Researcher: A proline in a strand of the target, a bacterial YciI family protein, lies against aromatic rings from a 73-residue minibinder.

The target sequence is: MNWYLLRLTAGRPDFAYTMTEAEQAVMGRHSAYWRGHLDEGTALIFSPVADPAGAWGLCIVQAVDAQAAAALTDADPAVVEGVGSYQVLQLFSPVLR

The starting binder is: REEERRRLSRENMRLVDEIKATVERRLREGEGKSRETLERLQERLNDLFQEVWDGGASEEILRELEEIARELQ

The two are predicted to dock like this:
Amino acid sequence: MNWYLLRLTAGRPDFAYTMTEAEQAVMGRHSAYWRGHLDEGTALIFSPVADPAGAWGLCIVQAVDAQAAAALTDADPAVVEGVGSYQVLQLFSPVLR
Amino acid sequence: REEERRRLSRENMRLVDEIKATVERRLREGEGKSRETLERLQERLNDLFQEVWDGGASEEILRELEEIARELQ
């Protein structure tokens, strides 16, 4: 079991400031999707990141490998509806509380 | 209605950025409000920012952001 950083970026840097009504609805479903994984224990952290270069979405998950982590991102409504895309990066040995 | 929602979304995010920068500066400088008050306002801002990211832009969110901004004055 490995740990992965999942970084969701939208197709434009000002996305958080300029969401359409349709994009707002997708992000609502995106939030519900990851809150479900938090409840199941698959995800440890789910949060937007206040990056000066443009907000993006962080999720920290456990998965058996990178392919399994990528499958979690593929099922995200934000990806399914084409609002954004993920980078999947392994954490080697995270220090946890 | 779509144009108005876009305007509100932009206003919410602009105000979030302004409030965030102001609170961080005052916490760093120890200026104005008490540390406890600034930390409470920061938590309110973070919750509102989460709501915006979740697609929950509304007039109530803008009003709450404006209240925080007034408290910082």

How do they meet?

Modeller: That proline, Pro48, touches Phe49, Gln50 and Trp53 on the binder's second helix, while neighbouring Asp54 reaches target Ser31 and Arg35. On the binder's first helix, Met13 and Asp17 meet target Tyr17, and Arg5 pairs with target Glu21. All structures and outcomes here are computed predictions, untested by experiment.

Researcher: Does the binder bind the target better with S9N, in the first helix?

Modeller: Yes, it is predicted to bind better. Binder Ser9 only grazes the target, whereas the longer Asn9 rests against target Tyr17 and hydrogen-bonds to the Met19 backbone, which plausibly explains the gain. Binder Glu2 and Arg5 also gain hydrogen bonds. This mutant becomes the current lead.

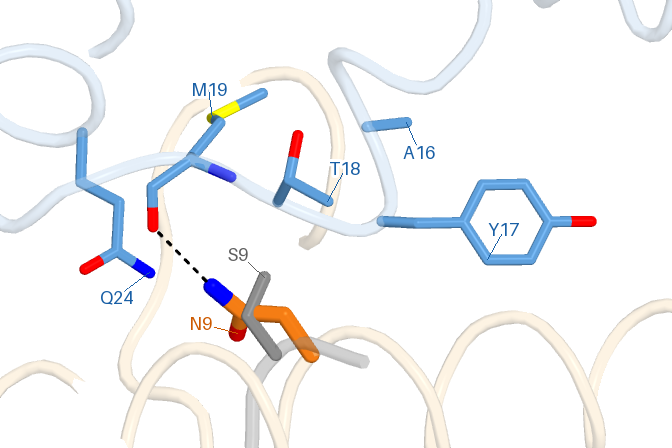
S9N near target Ala16, Tyr17 and Met19, with the old side chain gray, the new one orange and target residues blue. Throughout, dashed lines are the polar contacts of just the one model drawn; the text goes by what most predictions agree on, which may be fewer bonds.

Researcher: Is R6M/D54K a neutral change as far as binding goes?

Modeller: No, it is predicted to be very detrimental. In the current lead, Arg6 touches target Thr18, while Asp54 hydrogen-bonds to target Ser31 and forms a salt bridge with Arg35. The mutant has no reliable bound arrangement. Lysine may repel Arg35, but either swap could be responsible.

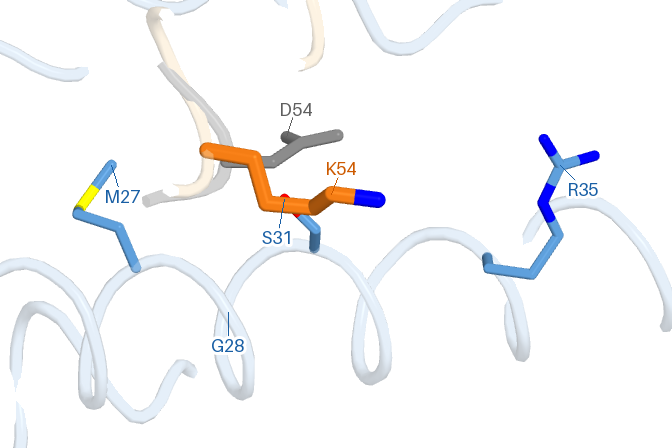
D54K beside target Gly28, Ser31 and Arg35.

Researcher: Is the Q50D/G55L mutant predicted to bind more strongly?

Modeller: No, it appears to bind far more weakly, and its placement is uncertain. Binder Gln50 normally lies against target Pro48, and loop residue Gly55 skims target Met19, Gln24 and Met27. A charge beside the nonpolar proline could be costly, as could bulk in that loop.

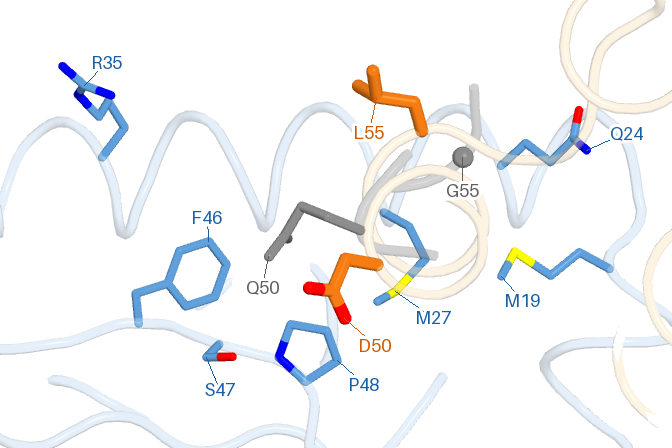
Q50D/G55L with target Met19, Gln24, Met27 and Pro48.

Researcher: Does W53Q make the binder bind better?

Modeller: No, predicted binding is far worse. Binder Trp53 nestles among target Phe15, Ala16, Met27, Pro48, Ala55, Trp56 and Gly57, and with glutamine no convincing complex emerges. This swap stands alone, so the loss belongs to it. A smaller, polar side chain probably cannot fill that largely hydrophobic pocket.

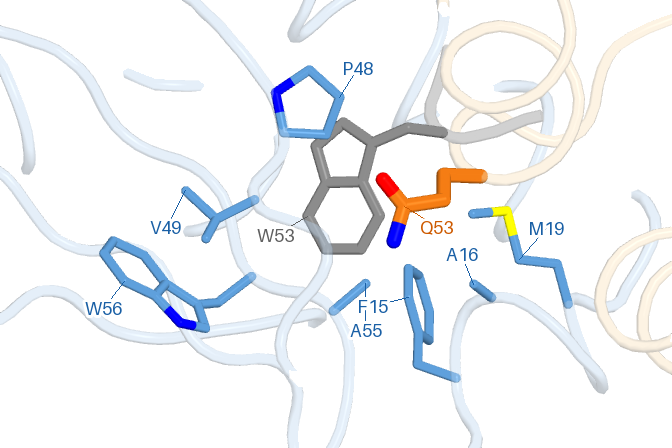
W53Q overlaid on the current lead's pose, among target Phe15, Ala16, Pro48 and Trp56.

Researcher: Is R6D/Q50D neutral for binding?

Modeller: No, it is modelled as highly detrimental, with no dependable fit. Both swaps put short acids where longer binder side chains touch the target, Arg6 at Thr18 and Gln50 at Pro48. Q50D now figures in two large losses, though never by itself.

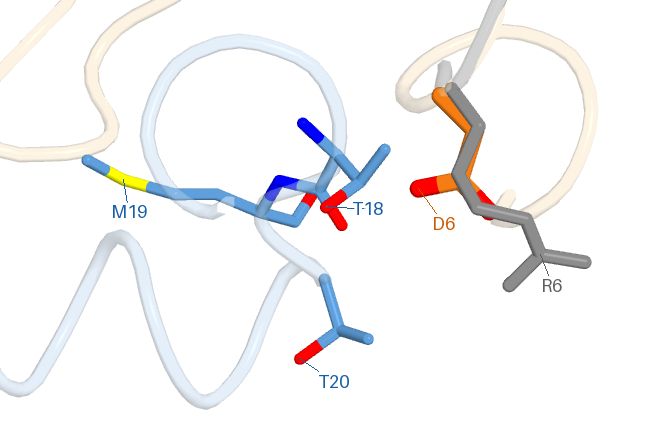
R6D superimposed on the current lead's pose, near target Thr18, Met19 and Thr20.

Researcher: Is N9F/D54N expected to bind more strongly?

Modeller: No, it is expected to bind far more weakly, and where it would sit is unclear. A phenylalanine side chain cannot make the hydrogen bond from binder Asn9 to the target's Met19 backbone. Asparagine at 54 keeps roughly the shape of aspartate but lacks the charge that pairs with target Arg35. Either loss may contribute.

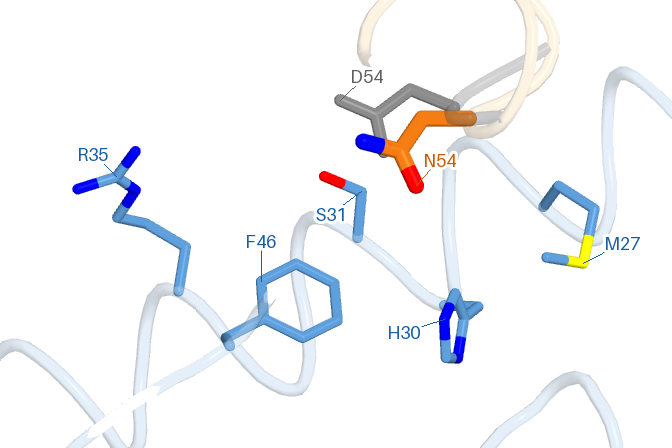
D54N next to target Met27, Ser31 and Arg35.

Researcher: Does the binder bind better with F49W/W53D?

Modeller: No, the prediction is far worse, and no trustworthy complex forms. Binder Phe49 normally covers target Pro48, Val49, Ala50 and Ala55. Replacing the binder's pocket-filling Trp53 with an acid is probably damaging enough to hide whatever the larger ring at 49 does.

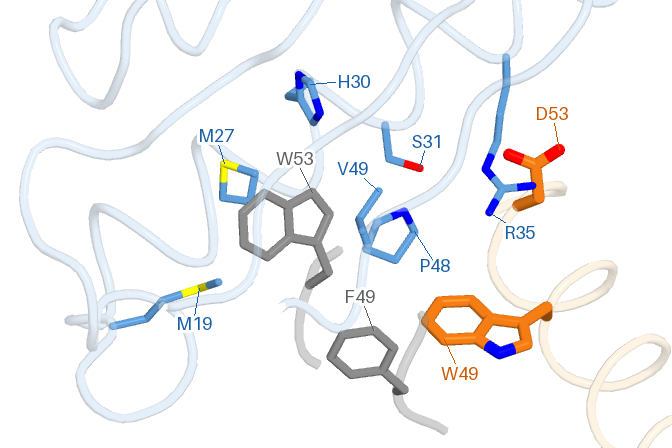
F49W/W53D laid onto the current lead's pose, with target Met19, Met27, Pro48 and Val49.

Researcher: Is R5A/R10A, in the first helix, a neutral change?

Modeller: No, it is predicted to be highly beneficial, and this mutant becomes the current lead. Binder Arg5 has a salt bridge to target Glu21 and a hydrogen bond to Gln24; Ala5 gives up the bridge but still touches Glu21 and bonds to Gln24 through its backbone. Binder Arg10 lies against target Tyr17, which Ala10 hardly reaches. Nearby, binder Glu2 settles against target Glu21 and binder Arg6 against target Thr20, while Asn9 moves its hydrogen bond from the target's Met19 backbone to that of Ala16. Trimming two long, flexible side chains may let the helix seat better, but the contacts alone do not explain so large a gain, and neither swap can be singled out.

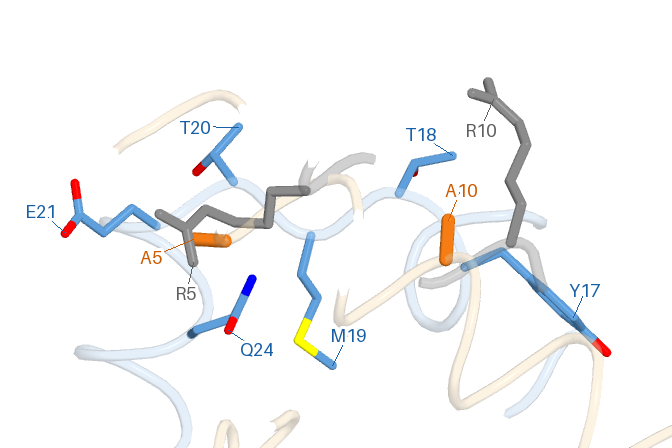
R5A/R10A along target Tyr17, Thr20, Glu21 and Gln24.

Researcher: Is the A10V/K20E mutant predicted to bind more strongly?

Modeller: No, it appears far weaker, with no well-defined position on the target. Both first-helix residues are marginal in the current lead, Ala10 brushing target Tyr17 and Lys20 brushing target Ala50, so contacts explain little. Branched valine suits a helix less well than alanine, and the charge reversal might also matter.

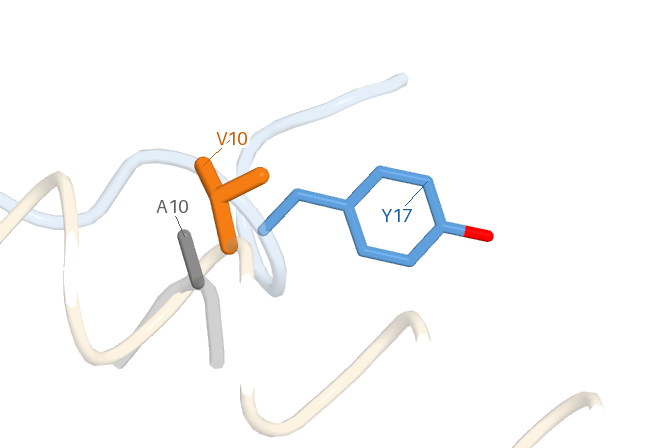
A10V beside target Tyr17.

Researcher: Does the binder bind the target better with R1S/G56R?

Modeller: Yes, modelled binding is better, and both swaps join the current lead. At the binder's tip, Arg1 rests on target Glu21, which Ser1 only skims. In the loop after the second helix, Gly56 has no lasting contact, while Arg56 comes near target Arg35. Less packing and a nearby like charge would not ordinarily help, so the contacts leave this gain unexplained.

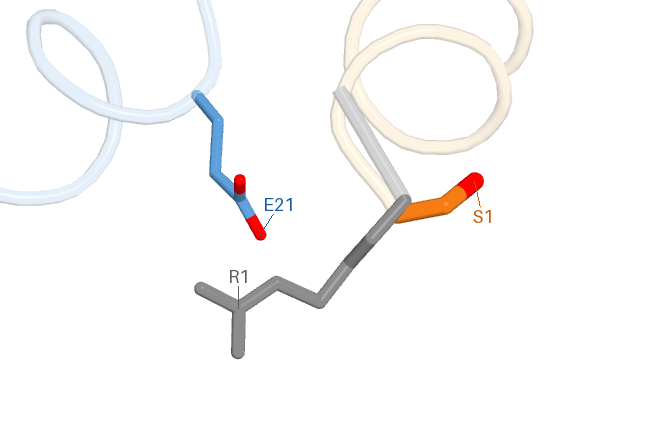
R1S near target Glu21.

Researcher: Is S1P/D54V neutral as far as binding goes?

Modeller: No, it is computed to be detrimental. Binder Pro1 grazes target Glu21 just as serine does. Val54 keeps the backbone hydrogen bond to target Gly28 and still touches Ser31, but loses the hydrogen bond to Ser31 and the salt bridge to Arg35. Binder Asn9 also slips off target Gln24. A nonpolar, branched side chain at this polar spot seems the likelier cause.

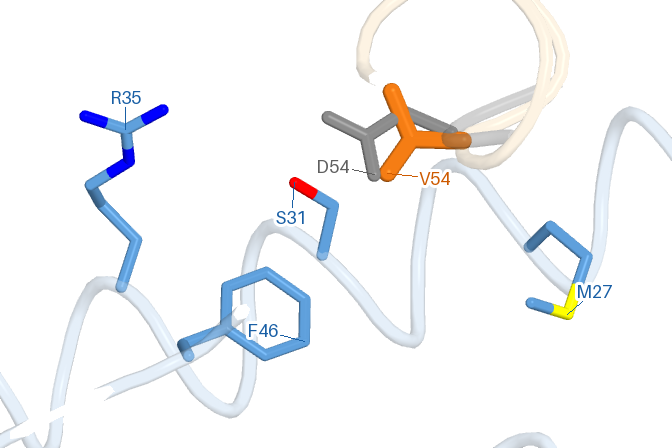
D54V with target Met27, Ser31, Arg35 and Phe46.

Researcher: Is Q50W/A57Q predicted to bind more strongly?

Modeller: No, it appears to bind far more weakly. Binder Trp50 keeps the glutamine's contact with target Pro48 and adds Phe46 and Ser47, while Gln57, in the binder's loop, loses alanine's faint touch on target Gln24. The first helix gains some contacts, but Ala5 loses its hydrogen bond to target Gln24, and Asn9 its bond to Tyr17 and its contact with Met19. The larger ring may nudge the binder out of position, although A57Q could share the blame.

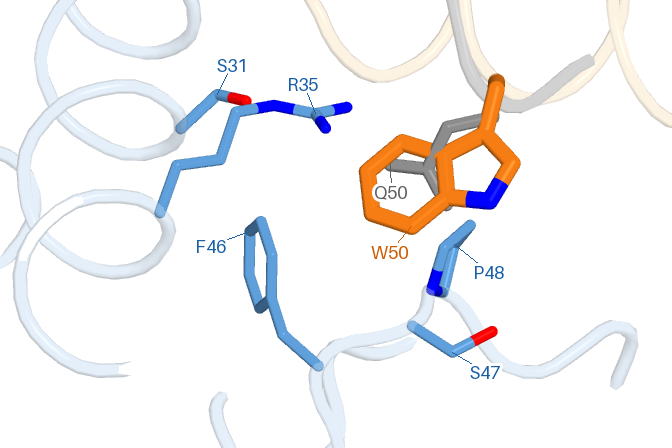
Q50W by target Phe46, Ser47 and Pro48.

Researcher: Does D54G/R56Q give better binding?

Modeller: No, it is predicted to be about the same, so the current lead stays. Binder Gly54 retains only the backbone hydrogen bond to target Gly28, giving up Ser31 and Arg35. Gln56 just brushes Gly28 and removes a positive charge from beside Arg35. The two effects may offset each other; in any case, the aspartate looks dispensable in this setting.

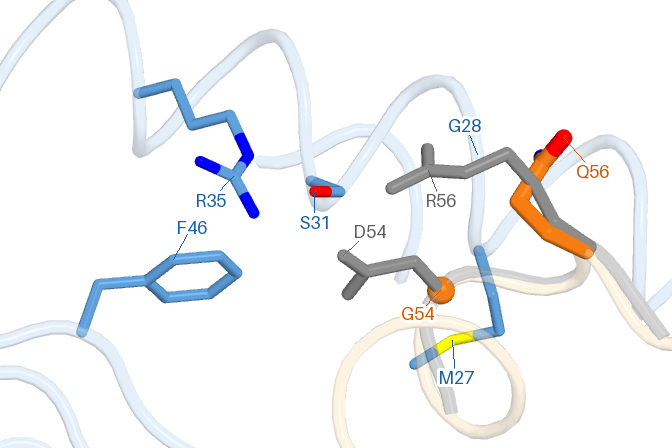
D54G/R56Q around target Gly28, Ser31 and Arg35.

Researcher: Is N9S/G55E a neutral change?

Modeller: No, it is predicted to be very detrimental, leaving no credible binding mode. In the current lead, Asn9 hydrogen-bonds to the backbone of target Ala16 and Tyr17 and lies against Met19 and Gln24; serine reverses an earlier beneficial swap. Binder Gly55 passes close to target Gln24 and Met27. Both leucine and glutamate there accompany large losses, suggesting little room, though neither is tried alone.

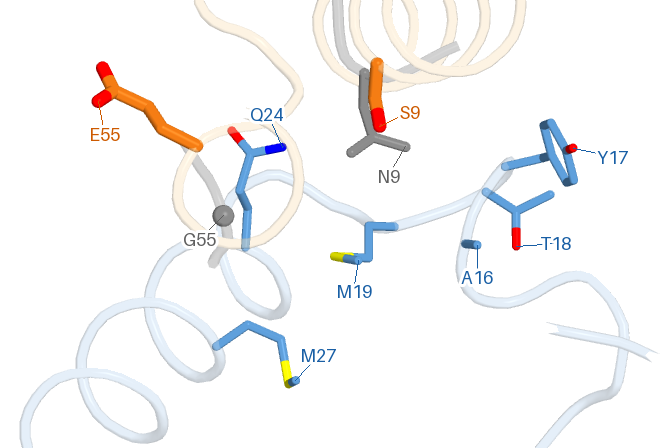
N9S/G55E with target Ala16, Tyr17, Met19, Gln24 and Met27.

Researcher: Is the W53H/D54N mutant expected to bind more strongly?

Modeller: No, it is expected to bind more weakly. Of the whole pocket around binder Trp53, His53 reaches only target Pro48. Binder Asn54 keeps the backbone bond to target Gly28 and touches Ser31, but lacks the aspartate's side-chain hydrogen bond and salt bridge. An underfilled pocket would agree with W53Q, though both swaps may contribute.

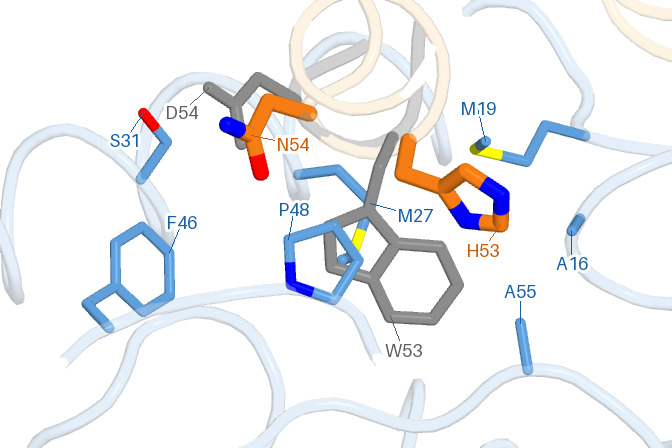
W53H/D54N among target Ala16, Met27, Ser31 and Pro48.

Researcher: Does the binder bind better with D17N/F49N?

Modeller: No, modelled binding is about the same, and the swaps are not kept. Binder Asn17 preserves the hydrogen bond to target Tyr17, though not the packing. Asn49 loses the ring's contact with target Pro48, and binder Asn9, Gln50 and Trp53 also shed contacts. Those losses cost surprisingly little, which suggests that Phe49 matters much less than Trp53.

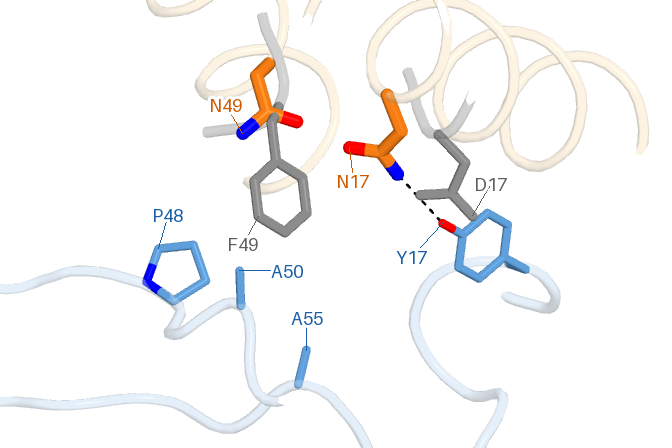
D17N/F49N near target Tyr17, Pro48, Ala50 and Ala55.

Researcher: Is S1P/K20R neutral for binding?

Modeller: Yes, it is predicted to be neutral, and the current lead stands. Binder position 1 still only skims target Glu21, and position 20 keeps its positive charge and its faint contact with target Ala50. Binder Asn9 loses its hydrogen bond to the target's Tyr17 backbone without evident cost. This also points to D54V as the likely trouble in S1P/D54V.

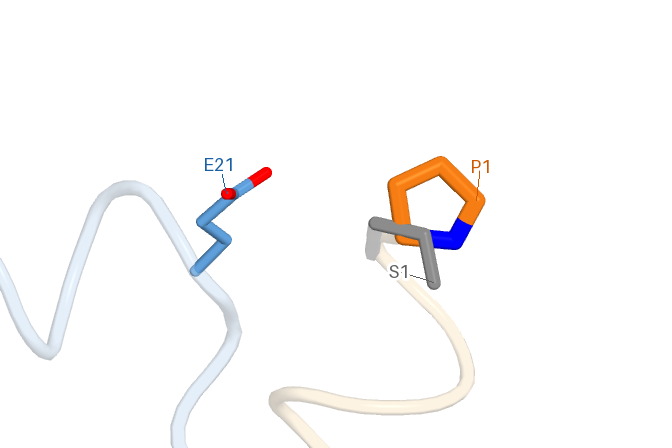
S1P beside target Glu21.

Researcher: Which design ranks highest overall?

Modeller: The one carrying R1S/R5A/S9N/R10A/G56R. It is predicted to bind far better than the start, and its interface is modelled with confidence.

Its sequence is: SEEEARRLNAENMRLVDEIKATVERRLREGEGKSRETLERLQERLNDLFQEVWDGRASEEILRELEEIARELQ

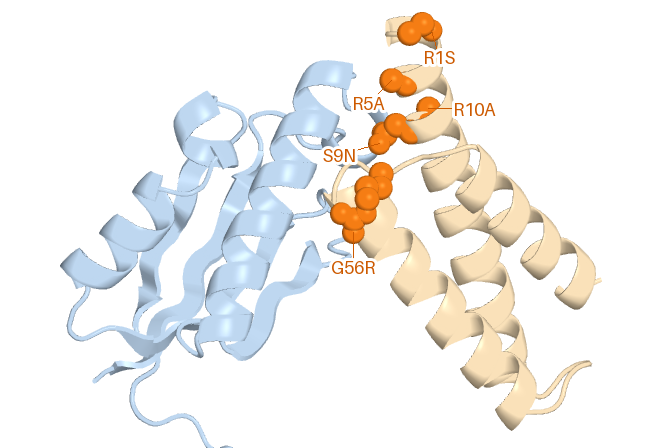
The whole final complex, with the target pale blue, the binder pale orange and the side chains that differ from the start as orange spheres.

Researcher: What does this target want from a binder?

Modeller: Above all, the predictions favour tryptophan at binder position 53, filling the hydrophobic pocket beside target Pro48. Every mutant with a smaller or more polar residue there fares worse. At 54 they favour aspartate, facing target Ser31 and Arg35. Glycine is tolerated alongside R56Q, whereas lysine, asparagine and valine appear only in losing pairs.

On the first helix, they favour asparagine at 9, which can hydrogen-bond to the target's backbone around Ala16 and Tyr17, and alanines at 5 and 10, taken together. Ser1 and Arg56 also help as a pair, for unclear reasons. Binder Met13 and Asp17 cover target Tyr17, though Met13 is never varied, and asparagines at 17 and 49 are tolerated together.

Judging from paired swaps only, the predictions favour keeping binder Arg6, Gln50, Gly55 and a positive charge at 20, and avoiding an acid or a bulky ring at 50 and any sizeable side chain at 55.